# Substitutions in a minibinder against a uracil-DNA glycosylase-like protein

Let's begin with the surface our binder covers. The target is a uracil-DNA glycosylase-like domain-containing protein, and here its helices and loops form a patch of tyrosines, leucines and isoleucines, bordered by charged and polar side chains.

Here is the target: MNSFPIQPKYSKTQLLINDLKLSSSGEIEMFYSPHNEYINPSAKVMLVGITPGWQQMEIAYRTAIQALKEHHSYEQACKKAKMGARMAGSMRTNLIQMLQEIGLHDYLTVSHVQRLFEADCTLLHTTSLIRYPVLVNKQNYNGHQPSISKNPFLYEAVLESFLPELEQLKHPLIIPLGKSVEAVLHQLLDEHRIDGGKILWGFPHPSGANGSRVKQFLHNKAGMQKNLREWRD

And here is the starting minibinder, 76 residues in four helices: MTEEEQHDELLKILLNGYVKKEGKNLSEEEREKLKERAKKKYEKSIKEGKVSDKAMKKFVAFLKKYFPEIVKEMLK

Computed backbone of the complex, before any changes:
């Protein structure tokens, strides 16, 4: 008997199992998670990270399993999992502060950037270059060692998930979260796999662990403000 | 179990709760039409690459193995 009860929180030993492993290459492992199956086609803003982490995966599973118990469709369960697994805490606070300061609320004609994270708002889509959680040597992949650009397994995962996902949105403002994401987007542009569109270059990674965040933001602020004004018009 | 029966079971697991919830005030005929529309929308999503069929089959297999009571309810 391998079943276990519906739980308020699941462990790594329950979820990081071969039954949920999608693929692997050496010490790189990719696992299924339901939250990034949800794509918001109405979004005007697309926040793009590297991959989901373990914490996001766990939240996605507990949320999706509960939604299925409550008779939601799989699509609805994935949406609920997405809403539950979106960035939170200081990362969300930092993101909102920076986006408000460069005028994203004016670009979107909303009162506050905080509105983007409300349940009834359809302006925001959060996603990752690689749709599913990736671990390297059993730790969350952070976009380094290996870099996506130099690892065929990881780069193919970007091509298989991110490109079809981007095609479903109607020319959104793309906000890459940090330099690792920007590097991959530059490669996709150089290879003519995406058009240049509206990509907000220079936005610092909002993590509290990014010690250079404030310096990077102040350095790039004027350019980002100019771009938002030009794209609005 | 045939491949067609496996496919039908997969669709029930993914859609049945939705159809029951959204169709609770509908006639049986209207509910069957809702079910058919939901099925076609899901199959279109797979064809367009919005949903990975391989990943979905892994998730369903996981639910069958570790949460059989949820699956049993979905298959009613």
């Amino acid at each position: 008997m391998n079943s276990f009860p519906i739980q308020p929180k699941y462990s790594k030993t329950q979820l990081l199992i071969n039954d949920l492993k999608l693929s692997s290459s050496g010490e790189i492992e990719m696992f299924y998670s339901p939250h990034n199956e949800y794509i918001n086609p109405s979004a005007k803003v697309m926040l793009v990270g590297i991959t989901p982490g373990w914490q996001q995966m766990e939240i996605a599973y507990r949320t999706a399993i509960q939604a299925l118990k409550e008779h939601h469709s799989y699509e609805q369960a994935c949406k609920k999992a997405k809403m539950g697994a979106r960035m939170a805490g200081s990362m969300r606070t930092n993101l909102i502060q920076m986006l408000q300061e460069i005028g994203l609320h004016d670009y979107l004609t909303v009162s506050h950037v905080q509105r983007l994270f409300e349940a009834d708002c359809t302006l925001l889509h959060t996603t990752s270059l690689i749709r599913y959680p990736v671990l390297v040597n059993k730790q969350n992949y952070n976009g380094h060692q290996p870099s996506i650009s130099k690892n065929p397994f990881l780069y193919e995962a970007v091509l298989e998930s991110f490109l079809p996902e981007l095609e479903q949105l109607k020319h959104p403002l793309i906000i890459p979260l940090g330099k690792s994401v920007e590097a991959v987007l530059h490669q996709l542009l150089d290879e003519h796999r995406i058009d240049g569109g509206k990509i907000l270059w220079g936005f610092p990674h909002p993590s509290g662990a990014n010690g250079s965040r404030v310096k990077q933001f102040l350095h790039n602020k004027a350019g980002m403000q100019k771009n938002l004004r030009e794209w609005r018009d | 179990m045939t491949e067609e029966e496996q496919h039908d079971e997969l669709l029930k697991i993914l859609l049945n709760g939705y159809v029951k919830k959204e169709g609770k005030n509908l006639s049986e005929e209207e509910r069957e039409k809702l079910k058919e529309r939901a099925k076609k929308k899901y199959e279109k999503s797979i064809k367009e690459g919005k949903v990975s069929d391989k990943a979905m089959k892994k998730f369903v297999a996981f639910l069958k193995k570790y949460f059989p009571e949820i699956v049993k309810e979905m298959l009613k």

Every structure and outcome we discuss comes from computation, and none from experiment.

The binder's third helix lies across the patch, placing Phe59 and Phe62 against target Tyr61 and its neighbors. Binder Lys58, Lys65 and Tyr66 reach the target's N-terminal stretch, while the first and fourth helices meet the region from target Leu68 to Tyr74. We compare each design with the parent sequence, meaning the best one so far.

## K58E

With K58E, predicted target engagement is reduced relative to the parent sequence. Binder Lys58, on the third helix, rests against target Lys21 and Leu22 and hydrogen bonds to the backbone of that lysine. Glutamate is shorter, opposite in charge and unable to donate such a bond. Any of these could matter, but the design has no reliable pose to inspect. We keep lysine.

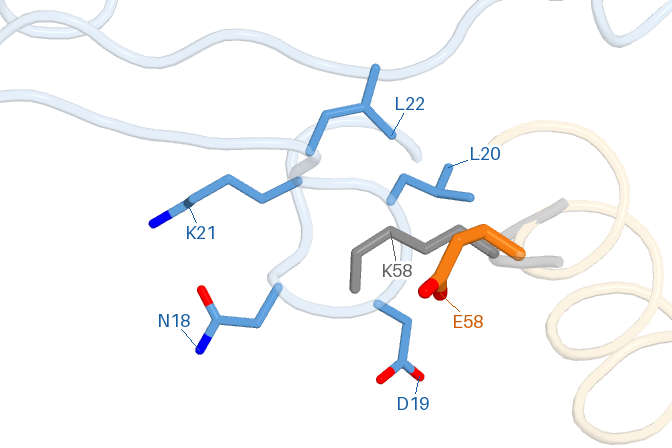
K58E beside target Asp19, Lys21 and Leu22, with the old side chain in gray, the new one in orange and target residues in blue. Each close-up shows one of several predicted models, with close polar atoms joined by dashes; the description keeps to bonds found in a majority of the models.

## F59V and F62L

F59V with F62L gives a far worse predicted binder. In the parent sequence, Phe59 sits among target Tyr32, Tyr61, Leu68 and Tyr74, and Phe62 meets target Leu15, Ile17, Leu20 and Tyr61. With both rings gone, no convincing complex emerges. Smaller side chains probably leave this hydrophobic surface underfilled, though we cannot divide the blame. Neither substitution stays.

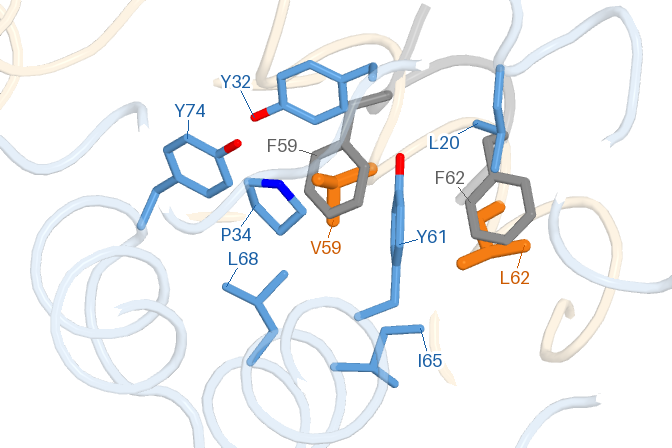
F59V and F62L among target Leu20, Tyr32, Tyr61, Leu68 and Tyr74.

## K65V

When introduced into this binder, K65V is predicted to impair binding. Binder Lys65, late in the third helix, touches target Asn2 and forms a salt bridge with target Asp19. Valine cannot pair with a carboxylate and is less comfortable in a helix, either of which may explain why the binder's placement becomes uncertain. Lysine remains.

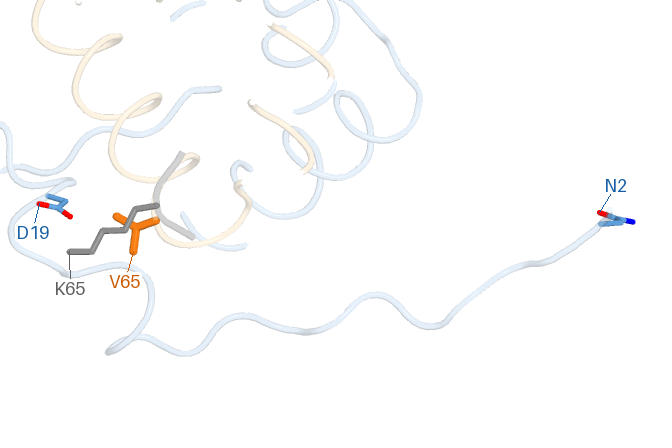
K65V near target Asn2 and Asp19.

## V51E and F62L

For V51E with F62L, the computed consequence for complex formation is a large loss. Binder Val51, in a loop, only grazes target Glu37, so a glutamate here could bring like charges together. Meanwhile, leucine removes the ring that lies against target Leu20 and Tyr61. Both explanations are inferences, since this design has no dependable pose, and we drop the pair.

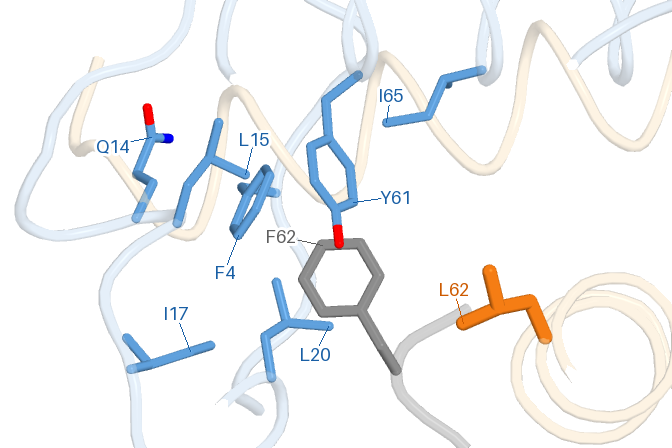
F62L laid onto the parent's pose, with target Leu15, Ile17, Leu20 and Tyr61.

## K58I and F62L

If we make K58I and F62L, the binder is expected to hold the target less strongly. Isoleucine cannot reproduce lysine's hydrogen bond to the backbone of target Lys21, and leucine offers less surface to target Tyr61. We get no trustworthy view of the new contacts, and because F62L again has a partner, its own effect is unknown. The parent sequence stands.

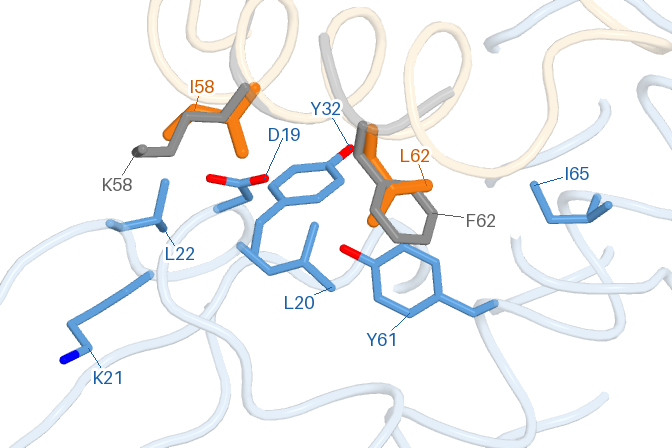
K58I and F62L with target Leu20, Lys21, Leu22 and Tyr61.

## Y18H and K58M

For Y18H with K58M, the predicted outcome is essentially no change in affinity. On the binder's first helix, histidine touches target Ser73 just as tyrosine does. Binder Met58 gives up the backbone hydrogen bond but lies along target Asp19, Leu20, Lys21 and Leu22.

So a positive charge at position 58 is dispensable, at least in this pairing. Methionine shares lysine's long, flexible, unbranched shape, which may be what this surface suits. With no gain, neither substitution is carried forward.

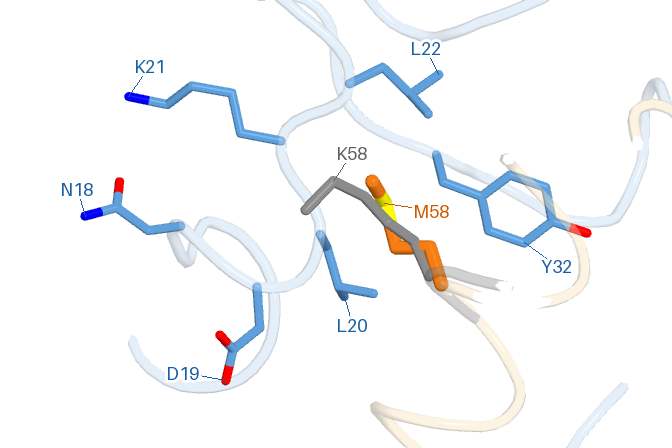
K58M alongside target Asp19, Leu20, Lys21 and Leu22.

## P68I

With P68I, modelled engagement falls far below that of the parent sequence. Binder Pro68 touches only target Ser3, yet the isoleucine design cannot be placed with confidence. That small contact hardly explains so large an effect. Proline sits at the start of the fourth helix, where its restricted backbone may set the turn from the third, and we retain it.

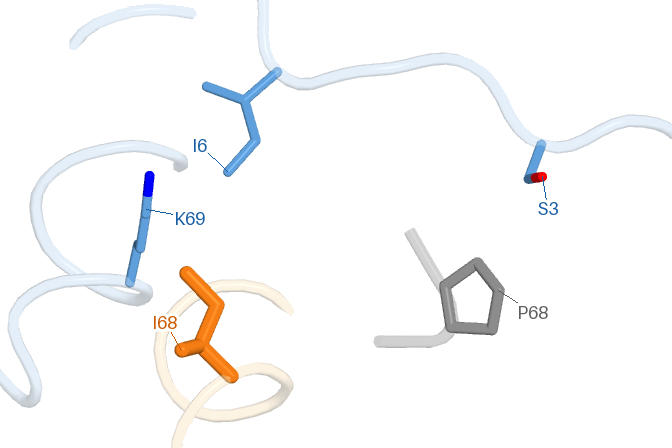
P68I superimposed on the parent's pose, near target Ser3, Ile6 and Lys69.

## F62V

F62V brings about no change in predicted binding. Valine keeps target Leu20 and Tyr61, loses Leu15 and Ile17, and picks up Tyr32. Contacts shift elsewhere too: binder Ser45 hydrogen bonds to target Glu75 as the salt bridge from binder Lys41 disappears, and binder Lys50 trades target Gln168 for a backbone hydrogen bond with target Ile39.

This adjustment may compensate for the smaller side chain. It also warns us against blaming the earlier losses on ring removal at position 62 alone. The parent sequence keeps phenylalanine.

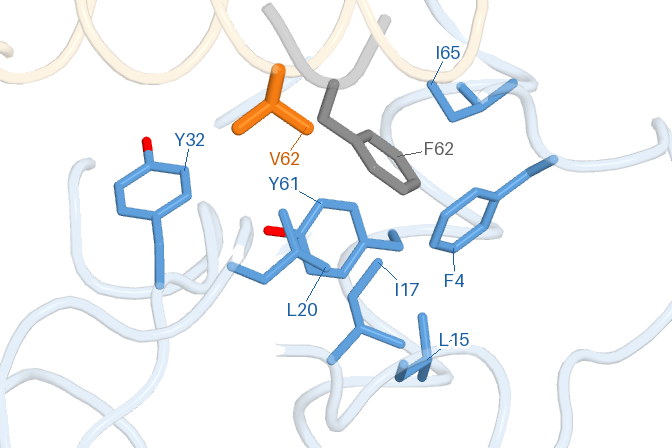
F62V with target Leu15, Ile17, Leu20, Tyr32 and Tyr61.

## K58W

Introducing K58W impairs predicted binding. Lysine's contacts with target Lys21 and Leu22 give way to an unresolved pose. Since methionine is tolerated in its pairing, lost charge is an incomplete explanation. More likely, a broad, rigid indole fits poorly where a slender chain can follow the target's surface. We set it aside.

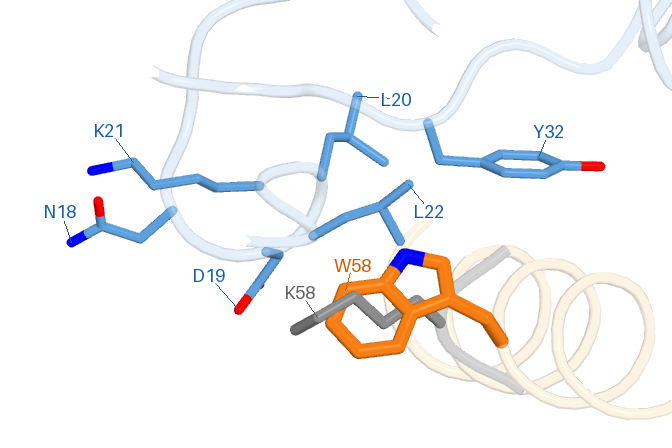
K58W next to target Asp19, Lys21, Leu22 and Tyr32.

## Y66L and F67N

The consequence of Y66L with F67N is a large predicted loss in complex formation. Binder Tyr66 contacts target Asn2, Phe4 and Ile17, with hydrogen bonds to Asp19 and, backbone to backbone, Phe4. In the following loop, binder Phe67 meets target Phe4, Ile6, Tyr10 and Ile65.

The new design finds no settled arrangement on the target. A small, polar asparagine seems ill suited to those hydrophobic neighbors, but the leucine may contribute too. We take neither.

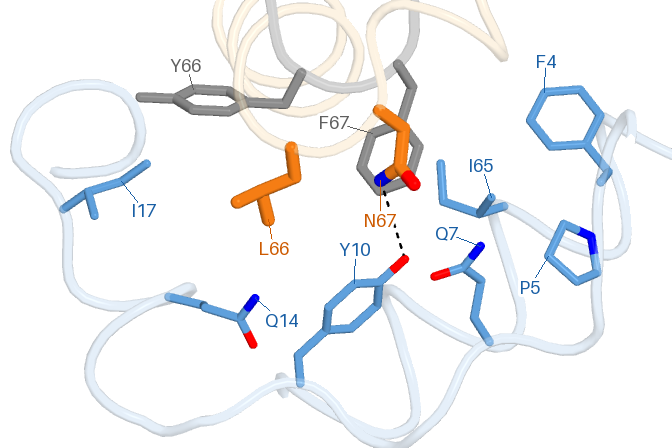
Y66L and F67N among target Phe4, Tyr10, Ile17 and Ile65.

## M56Q

If we make M56Q, the binder is predicted to bind more strongly. Binder Met56, on the third helix, simply leans on target Tyr74. Glutamine preserves that contact and adds hydrogen bonds to target Glu37 and Tyr74, so an amide of similar length appears to suit this polar edge of the patch.

Elsewhere, binder Ala55 gains target Leu22 and Tyr132, and binder Leu63 gains target Leu68, while binder Tyr18, Lys21 and Lys41 lose contacts with target Ser73, His72 and Glu75. The benefit may therefore partly reflect a reseating of the third helix. M56Q joins the parent sequence.

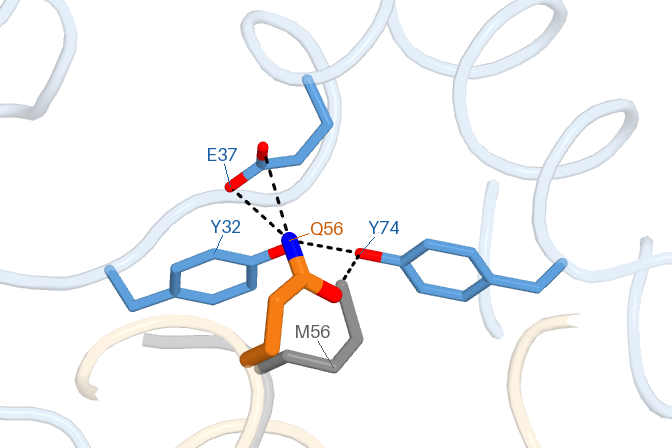
M56Q with target Tyr32, Glu37 and Tyr74.

## F59Y

For F59Y, the prediction is a loss of affinity. Tyrosine keeps the ring's contacts with target Tyr32, Tyr61 and Tyr74 and adds Pro34, but binder Gln56 loses its hydrogen bond to target Glu37. Perhaps the added hydroxyl is awkward to accommodate and disturbs the neighboring side chains. We stay with phenylalanine.

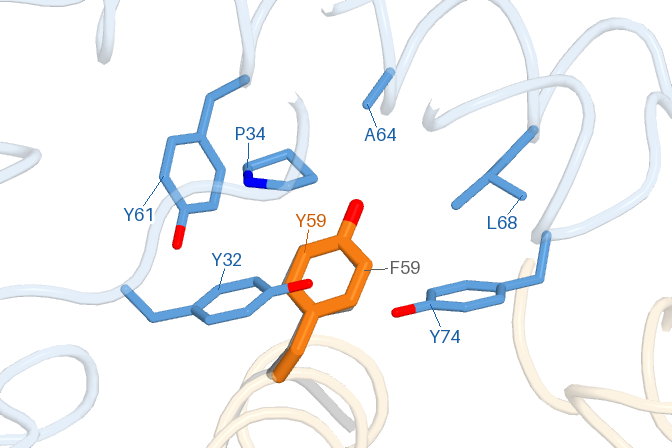
F59Y among target Tyr32, Pro34, Tyr61 and Tyr74.

## K21E

With K21E, computed engagement improves relative to the parent sequence. This is the binder's own Lys21, on the first helix, and both it and the glutamate merely brush target Gln76. The contacts do not explain the gain, although reversing a charge could act at longer range. We carry K21E forward alongside M56Q.

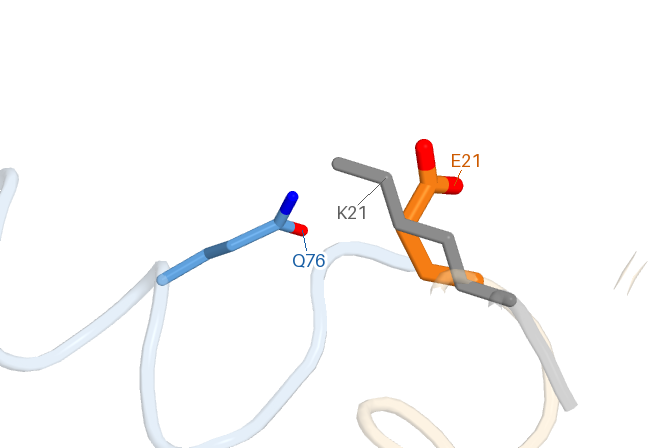
K21E near target Gln76.

## F62R

F62R makes a much worse predicted binder. In the current parent sequence, Phe62 lies against target Phe4, Ile17, Leu20 and Tyr61, whereas arginine yields no credible pose. Recall that valine is tolerated here. The likely problem is burying a charged group among hydrophobic residues, and we discard the substitution.

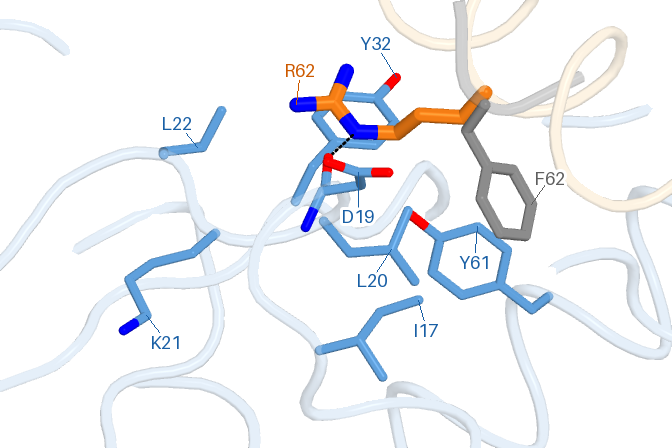
F62R with target Ile17, Leu20, Tyr32 and Tyr61.

## I13V and Y66F

Introduced together, I13V and Y66F improve predicted binding. Position 13, on the binder's first helix, scarcely reaches target Tyr74 with either side chain. Binder Phe66 keeps target Ile17 but sheds tyrosine's other contacts, including the hydrogen bonds to target Phe4 and Asp19. Next door, binder Phe67 gains target Lys69.

Notice that a design can improve while losing hydrogen bonds. A purely hydrophobic ring may be cheaper to bury against isoleucine, but we cannot credit either substitution separately. Both enter the parent sequence.

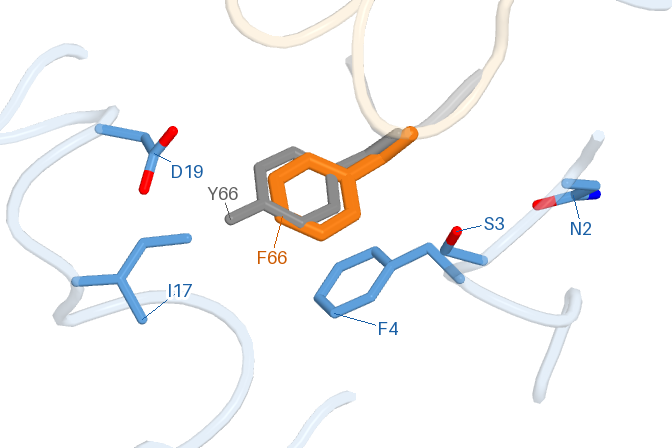
Y66F beside target Asn2, Phe4, Ile17 and Asp19.

## Q6K and Y18K

For Q6K with Y18K, the modelled consequence is a large loss in complex formation. Both sit on the binder's first helix. Position 6 makes no lasting contact before or after, while position 18 goes from skimming target Ser73 and Glu75 to skimming Glu75 alone.

The clearer changes lie elsewhere. Binder Leu14 and Gln56 lose their packing against target Tyr74, and binder Glu21 loses a hydrogen bond it now makes in the parent to target Ser73. New contacts from binder Leu15 to target Tyr74 and binder Lys54 to target Leu22 apparently fail to compensate. Added positive charge may shift this helix, and we keep neither lysine.

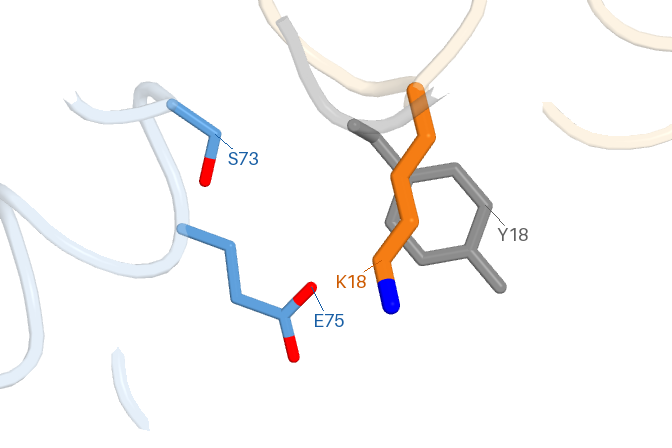
Y18K near target Ser73 and Glu75.

## A55I and E69V

Given A55I and E69V, the binder is expected to bind far less strongly. Binder Ala55 nestles against target Leu22, Tyr32 and Tyr132, while Glu69, on the binder's fourth helix, has no persistent target contact. The design lacks a well-defined pose. Crowding by isoleucine is the natural suspect, though valine could also destabilize the fourth helix. Both are left behind.

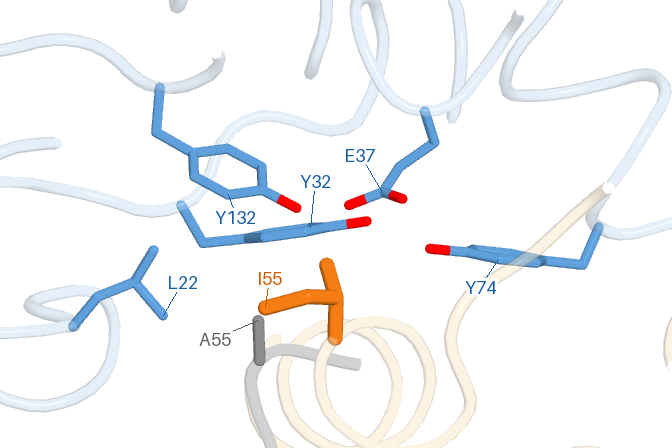
A55I among target Leu22, Tyr32 and Tyr132.

## I13V, K21E, M56Q and Y66F together

The best design overall carries these four substitutions. It is predicted to bind far better than the starting design, and its interface is modelled with confidence.

Here is its sequence: MTEEEQHDELLKVLLNGYVKEEGKNLSEEEREKLKERAKKKYEKSIKEGKVSDKAQKKFVAFLKKFFPEIVKEMLK

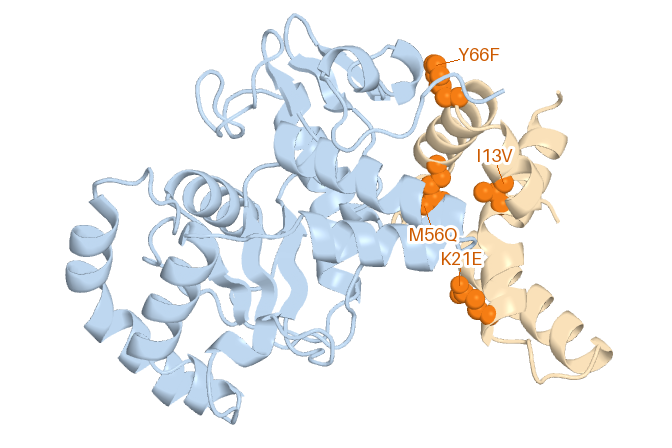
The whole final complex, with the target in pale blue, the binder in pale orange, and I13V, K21E, M56Q and Y66F as orange spheres.

So what does this target want? The predictions favor a third helix with a hydrophobic center: phenylalanine at binder position 59 among target Tyr32, Tyr61 and Tyr74, a nonpolar residue at 62 against target Leu20, and probably a small one at 55. Further along, they favor keeping aromatic rings at 66 and 67, against target Ile17 and Ile65, followed by proline at 68. Binder Leu63, Ile70 and Met74 complete the cover over target Leu68.

Around that center, they favor a long, flexible side chain at binder position 58, lysine at 65 to pair with target Asp19, and glutamine at 56 beside target Tyr74, although the glutamine's hydrogen bonds do not persist in the final model. On the first helix, the favored design sets Leu14 against target Tyr74 and has Glu21 hydrogen bonding to target Ser73.

Finally, the predictions argue against arginine at 62, a hydroxyl on the ring at 59, and glutamate or tryptophan at 58. On the less direct evidence of paired substitutions, they also discourage bulk at 55, shrinking 59 and 62 together, and adding lysines at 6 and 18.